# Reading an antibody interface with H-NS

The target is the DNA-binding protein H-NS from Cereibacter, or possibly one domain of it. An antibody Fv meets it at a patch of helices and loops toward its C-terminal end.

Target sequence: MGAIDIDALSREELEELQTKIDVALAALERRRRLDALADLAKRARELGYTLGEVTGVSKTQPRANRYANPANPDEFWCGRGRKPRWFEQAMAAGWAPEELLI

Starting Fv: VH: DVQLQESGPGLVKPSQSLSLTCSVTGYSSTIEYDDNWIRQFPGNKLEWMGYIKIDGITNYNPSLKNRVSITRDTSKNQFFLKLNSVTAEDTARYYCTRNDAFQPYWGQGTLVTVSA VL: DIVMTQSQKFMSTSVGDRVSITCKASQNIEDYLAWYQQKPGQSPKLLIYSASNRFTGVPDRFTGSGSGTDFTLTINNMKSEDLADYFCQQNLSTPKTFGAGTKLELK

Structure prediction before any mutation:
Amino acid sequence: MGAIDIDALSREELEELQTKIDVALAALERRRRLDALADLAKRARELGYTLGEVTGVSKTQPRANRYANPANPDEFWCGRGRKPRWFEQAMAAGWAPEELLI
Amino acid sequence: DVQLQESGPGLVKPSQSLSLTCSVTGYSSTIEYDDNWIRQFPGNKLEWMGYIKIDGITNYNPSLKNRVSITRDTSKNQFFLKLNSVTAEDTARYYCTRNDAFQPYWGQGTLVTVSA
Amino acid sequence: DIVMTQSQKFMSTSVGDRVSITCKASQNIEDYLAWYQQKPGQSPKLLIYSASNRFTGVPDRFTGSGSGTDFTLTINNMKSEDLADYFCQQNLSTPKTFGAGTKLELK
């Protein structure tokens, strides 16, 4: 992506850019948190524990989230087990699962 | 209530670029969606060309990736197809679609003929 | 690319018949399979998603079945308005690919 001249953008272009930045920052933060969790779990396994054993959290803790609901970005699914209704609705709309990845 | 309408030239000469606009009306949701171009050749074969997501990320059919560009203008609720270096094999009916969280929306399609 | 094959290009049928249209994927696509109906002069319309779920408003005479690589769209009690082209499409991964279509015709 080439350099962006913010002073040359219209109000509408600035608002669109802000929306894109907000979405990208949220996705980046979410990715970083998931990567950190994976690293911690890996280190725990090297020491002979699950992450739950080290942190004192039950084995019933939710699995890492993989997919996000396009209608509610705070609603997730790990990709295992029964598909949520929102995931089936997205399939009806024609989404591929890769389009819903966090 | 929601309508997608394709527009653009119906005739394009070989080696030129095909440019189409999809105008979306009656859509007022703020949920995530992706906007797609799908074409249908003579003989009925359908080909997904690519999408652009609401965040601007694009994904193109690898068979077209060097020739295709999908862009958008969210302020006008429009998205665009550009296909470069066309040949007669690009003659098709071009559909725009929007997939939101609940259902697909399809335009009526516009015929584009590539001929000298 | 995942290749979707509809080996029957044309099928002759009669009103009231049970018709089965087949679709085969070149690799396991689980249940990520949709069926579309297209009538002359119209855009494709979704009938079935996730291999077996009817989309809103689709008559119950349309049923989808199969998983993995082999899929079937069945029309029970065929009606004249069901004469159309039928396409399968996989949505497991991009590029999203379609079968070549099956045209239903009257005998």

The site centres on target N69 to A71, K83, and F87 to E99. Antibody residues are marked heavy or light and numbered sequentially along each chain. Every structure and binding effect here is computed, and none is measured. Each variant is compared with the parent sequence, the best design up to that point.

## Heavy D34H

Is complex formation predicted to be favoured or disfavoured by heavy D34H? Favoured, and this variant becomes the parent sequence. The CDR-H1 aspartate sits close to target E99, another negative charge, whereas histidine rests against target W95 and E99. Heavy Y51 also gains a hydrogen bond to that glutamate, though heavy K53 loses one to its backbone. Less repulsion and better packing probably both help.

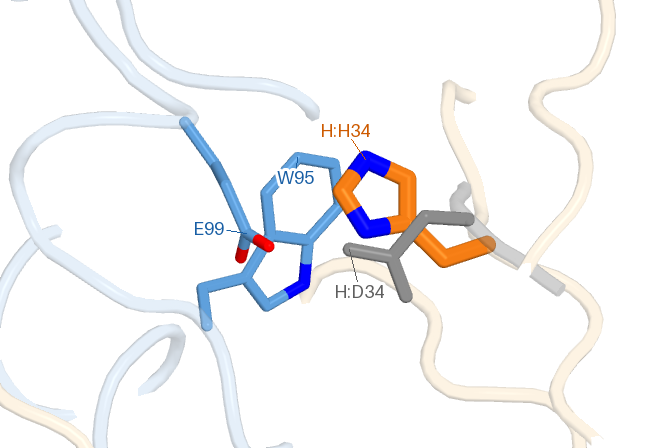
Heavy D34H by target W95 and E99, with the old side chain gray, the new one orange and target residues blue. Each close-up shows one of several predicted models, with close polar atoms joined by dashes; the text follows the consensus of the predictions, so the two can differ.

## Heavy A101N

True or false: heavy A101N changes predicted binding very little? False; it deteriorates sharply. This CDR-H3 position still meets target P70 and A71 and adds a backbone hydrogen bond to target Q89. However, heavy I31 and F102 leave target A71, and heavy E32 loses its backbone bond to target P70. The larger side chain may unseat its neighbours.

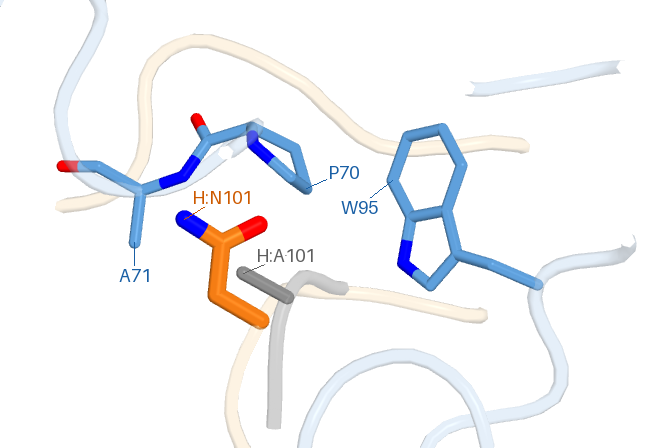
Heavy A101N by target P70, A71 and W95, with the parent overlaid on the new pose.

## Light L92I

If light L92I were the only difference from the parent sequence, would predicted binding remain the same? Yes, roughly, so the parent stays. Both side chains only graze target A96 and P97 from CDR-L3, which probably leaves little to gain or lose.

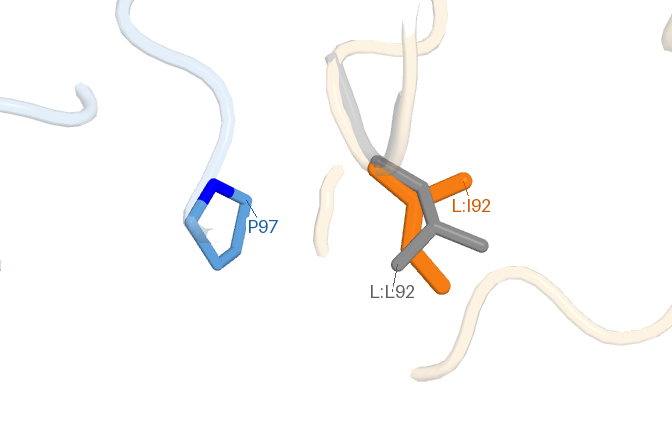
Light L92I near target P97.

## Light Y49Q

With light Y49Q, would you expect a stronger or weaker binder? Much weaker, by prediction. This framework tyrosine lies against target E88, M91 and A92, a helical surface that plausibly suits a broad ring. The variant cannot be placed reliably, so glutamine's contacts are unknown.

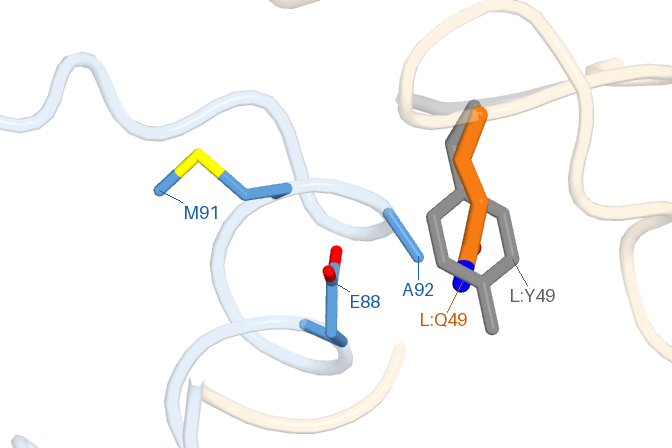
Light Y49Q overlaid on the parent's pose, by target E88, M91 and A92.

## Heavy E32F

Does heavy E32F favour or disfavour the modelled complex? It strongly disfavours it. The CDR-H1 glutamate touches target P70 and W95 and shares a backbone hydrogen bond with the proline. Phenylalanine keeps touching target P70 but loses that bond, and reaches target A27, L28, R31 and P73. These new contacts may come at the cost of the loop's original seating.

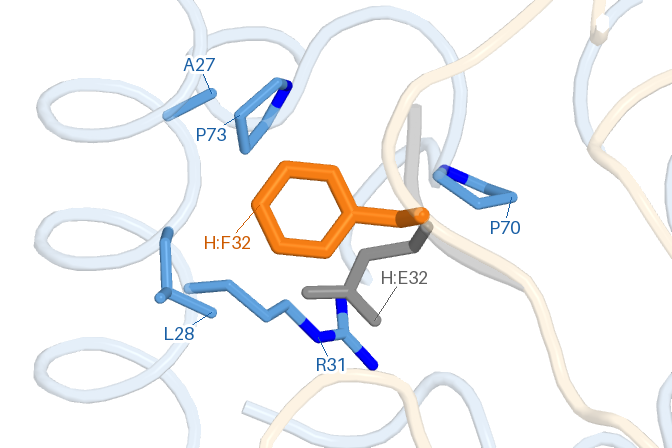
Heavy E32F by target A27, L28, R31, P70 and P73, with the parent overlaid on the new pose.

## Heavy N99H

True or false: heavy N99H makes little difference to computed binding? False; it deteriorates. At this CDR-H3 position, both asparagine and histidine touch target A93 and hydrogen-bond to its backbone, so the contacts do not explain the loss.

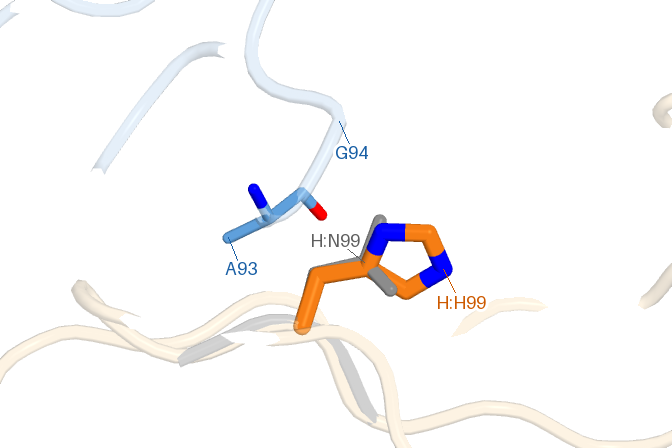
Heavy N99H by target A93 and G94, with the parent overlaid on the new pose.

## Heavy I31V

With heavy I31V as the only mutation, would predicted binding hold steady? Yes, about steady, and isoleucine is retained. Valine is one carbon smaller but still reaches target A71 from CDR-H1, apparently doing the same job.

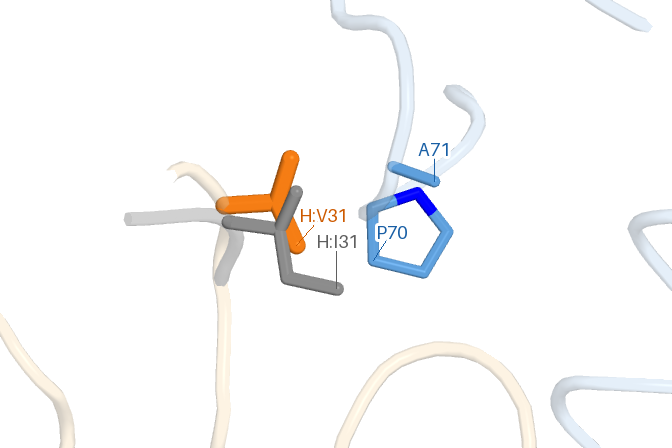
Heavy I31V by target P70 and A71.

## Light Y49L

Would you call the light Y49L variant a stronger or weaker binder? The prediction is far weaker. No trustworthy pose emerges to show what replaces tyrosine's contacts with target E88, M91 and A92. Hydrophobicity alone seems insufficient here.

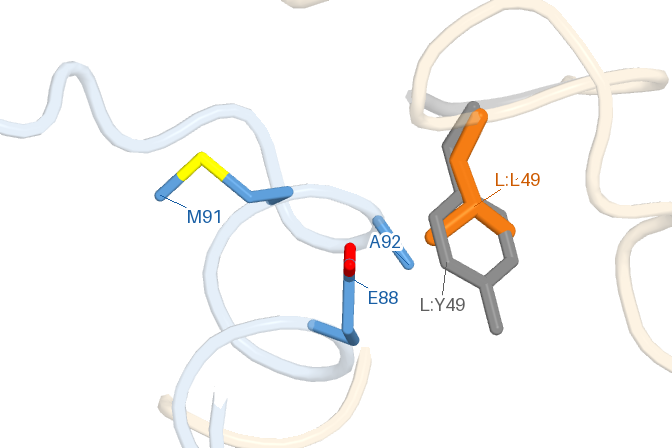
Light Y49L overlaid on the parent's pose, by target E88, M91 and A92.

## Heavy P104L

Is predicted complex formation favoured or disfavoured by heavy P104L? Favoured, and the mutation joins heavy D34H in the parent sequence. Proline and leucine both lean on target A93, so the contacts offer no clear reason. Leucine might fit that surface better or free the CDR-H3 backbone.

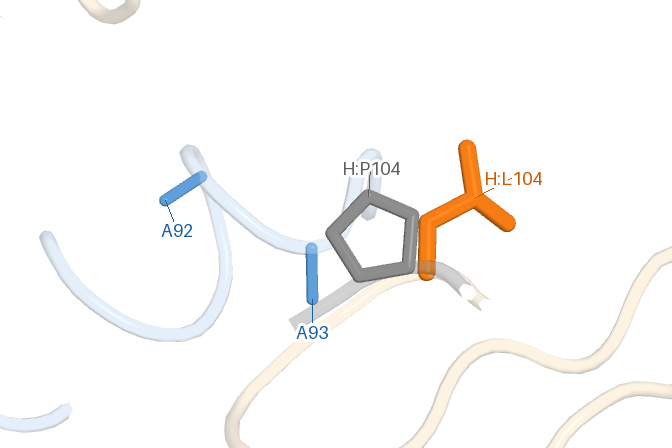
Heavy P104L by target A92 and A93.

## Light K96H

True or false: light K96H leaves modelled binding nearly unchanged? False; it worsens. The CDR-L3 lysine forms a salt bridge with target E99 and a hydrogen bond to the backbone of target G94. Histidine instead touches target A96 and hydrogen-bonds to the glutamate, probably a poor exchange for a full positive charge.

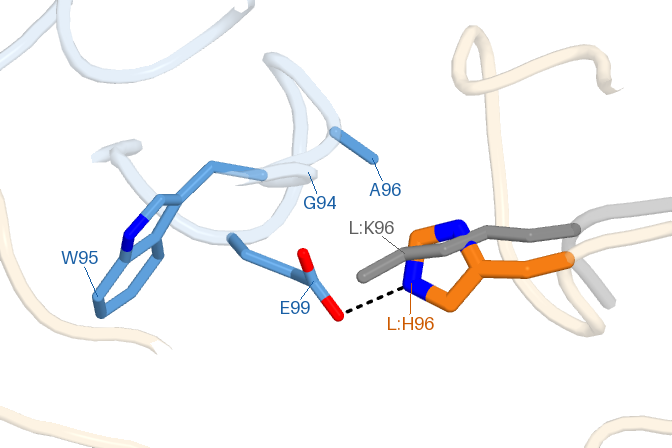
Light K96H by target G94, W95, A96 and E99.

## Light Y32E

If light Y32E were the only difference, would computed binding remain the same? No, it would fall steeply. The CDR-L1 tyrosine covers target K83, F87, M91 and P97. Glutamate gains a salt bridge with the lysine but loses the phenylalanine, suggesting that a charge pair cannot replace a ring on this largely nonpolar patch.

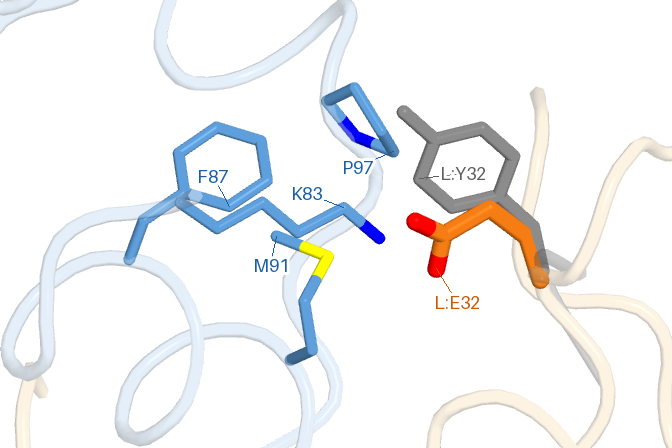
Light Y32E by target K83, F87, M91 and P97, with the parent overlaid on the new pose.

## Heavy L104K

Would heavy L104K make a stronger or weaker binder? Neither; predicted binding is comparable, and leucine stays. Lysine still rests on target A93, perhaps through its hydrocarbon stem, although heavy N99 loses its hydrogen bond to that residue.

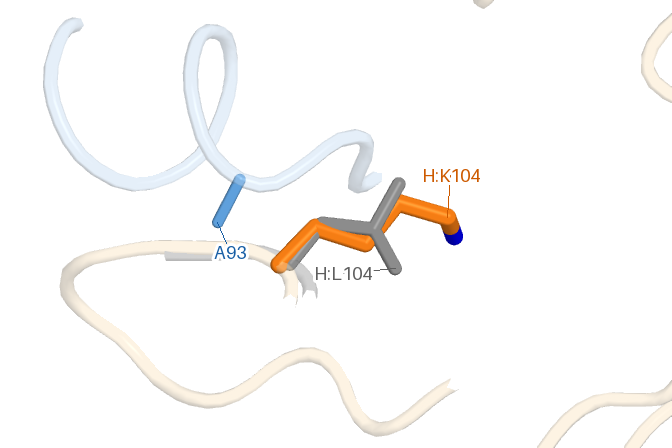
Heavy L104K by target A93.

## Light Y49N

Is the modelled complex favoured or disfavoured by light Y49N? Disfavoured. Asparagine keeps contact with target A92 and hydrogen-bonds to the backbone of target E88, while light N53 also bonds to that glutamate. Tyrosine's packing against target E88 and M91 is gone. The new bonds may explain why the loss is milder than with glutamine or leucine.

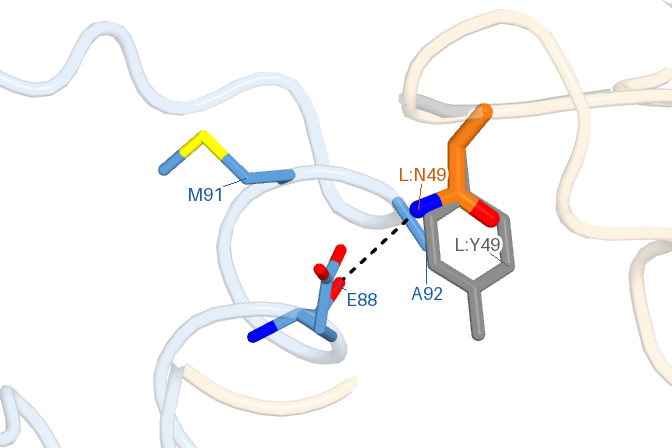
Light Y49N by target E88, M91 and A92, with the parent overlaid on the new pose.

## Heavy N99K

True or false: heavy N99K hardly alters predicted binding? False; it declines. Lysine reaches target G94 and W95 and forms a salt bridge with target E99. It gives up asparagine's hold on target A93, which heavy L104 also leaves. Since histidine keeps that hold and still fares worse, asparagine's compact shape may matter.

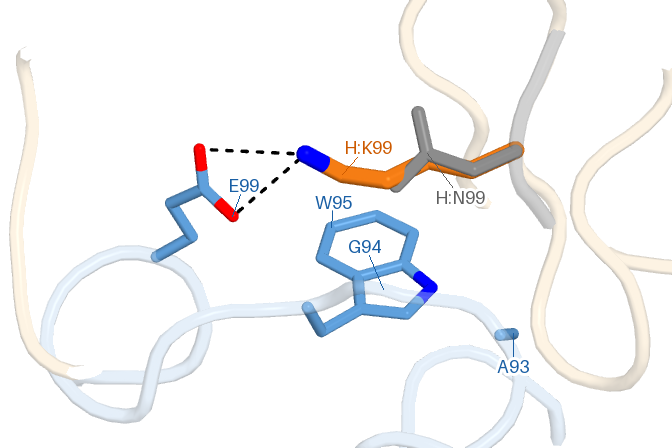
Heavy N99K by target A93, G94, W95 and E99, with the parent overlaid on the new pose.

## Light S93R

Given only light S93R, would expected binding stay the same? Yes, essentially, and serine remains. Both residues merely brush target A96 and E98 from CDR-L3, and arginine forms no salt bridge with the nearby glutamate.

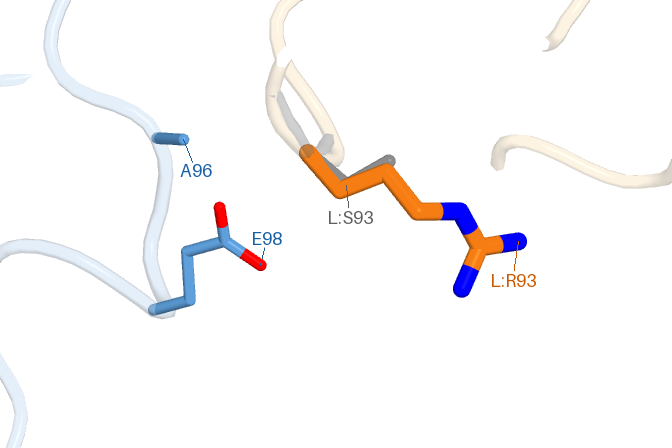
Light S93R by target A96 and E98, with the parent overlaid on the new pose.

## Light Y32D

Would light Y32D give a stronger or weaker binder? Far weaker, as modelled. Aspartate loses tyrosine's contacts with target K83 and F87 and scarcely reaches target M91 and P97. As with glutamate, an acid seems unable to cover this patch.

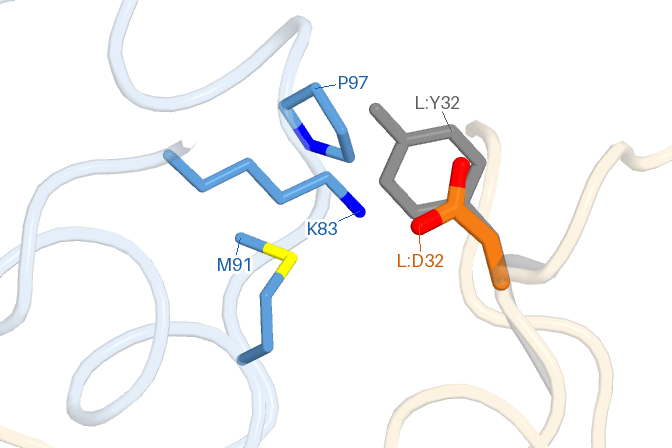
Light Y32D by target K83, M91 and P97, with the parent overlaid on the new pose.

## Light F55Y

Is complex formation favoured or disfavoured by light F55Y? Neither; the prediction is about the same, so the parent stands. Either ring lies against target A92 from CDR-L2, and the hydroxyl appears to add little.

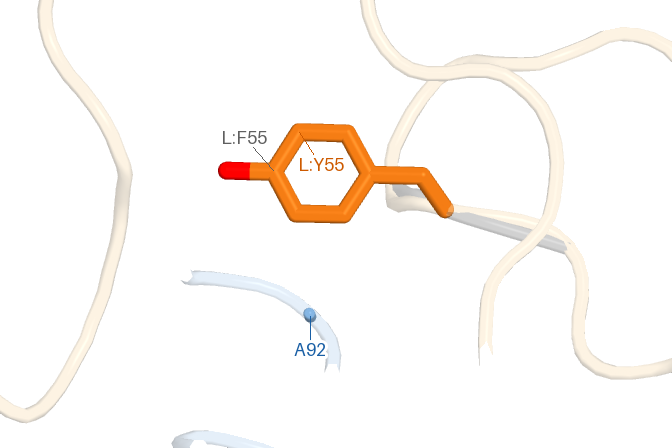
Light F55Y by target A92, with the parent overlaid on the new pose.

## What this target asks of a binder

The best design carries heavy D34H and P104L. It is predicted to bind far better than the start, with moderate confidence in its modelled interface.

Final Fv: VH: DVQLQESGPGLVKPSQSLSLTCSVTGYSSTIEYHDNWIRQFPGNKLEWMGYIKIDGITNYNPSLKNRVSITRDTSKNQFFLKLNSVTAEDTARYYCTRNDAFQLYWGQGTLVTVSA VL: DIVMTQSQKFMSTSVGDRVSITCKASQNIEDYLAWYQQKPGQSPKLLIYSASNRFTGVPDRFTGSGSGTDFTLTINNMKSEDLADYFCQQNLSTPKTFGAGTKLELK

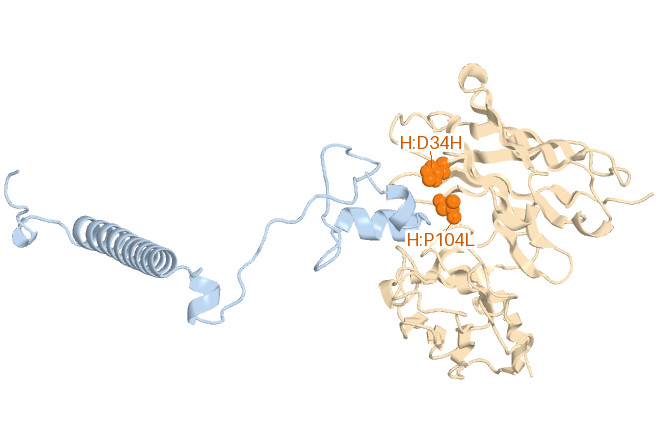
The final complex, with the target pale blue, the antibody pale orange, and heavy H34 and L104 as orange spheres.

The predictions favour tyrosines at light 32 and 49, covering the surface around target M91. Near target E99, they favour lysine at light 96 and histidine over aspartate at heavy 34. Against target A93, they prefer asparagine at heavy 99 and leucine over proline at heavy 104, where lysine also serves. The loop at target P70 and A71 appears best met by a small alanine at heavy 101 and an intact backbone hydrogen bond from heavy E32.

The mutations tried at heavy 31 and light 55, 92 and 93 make little predicted difference. What the predictions discourage is removing either of those tyrosine rings, adding bulk at heavy 32, 99 or 101, and trading established packing for a new salt bridge or hydrogen bond.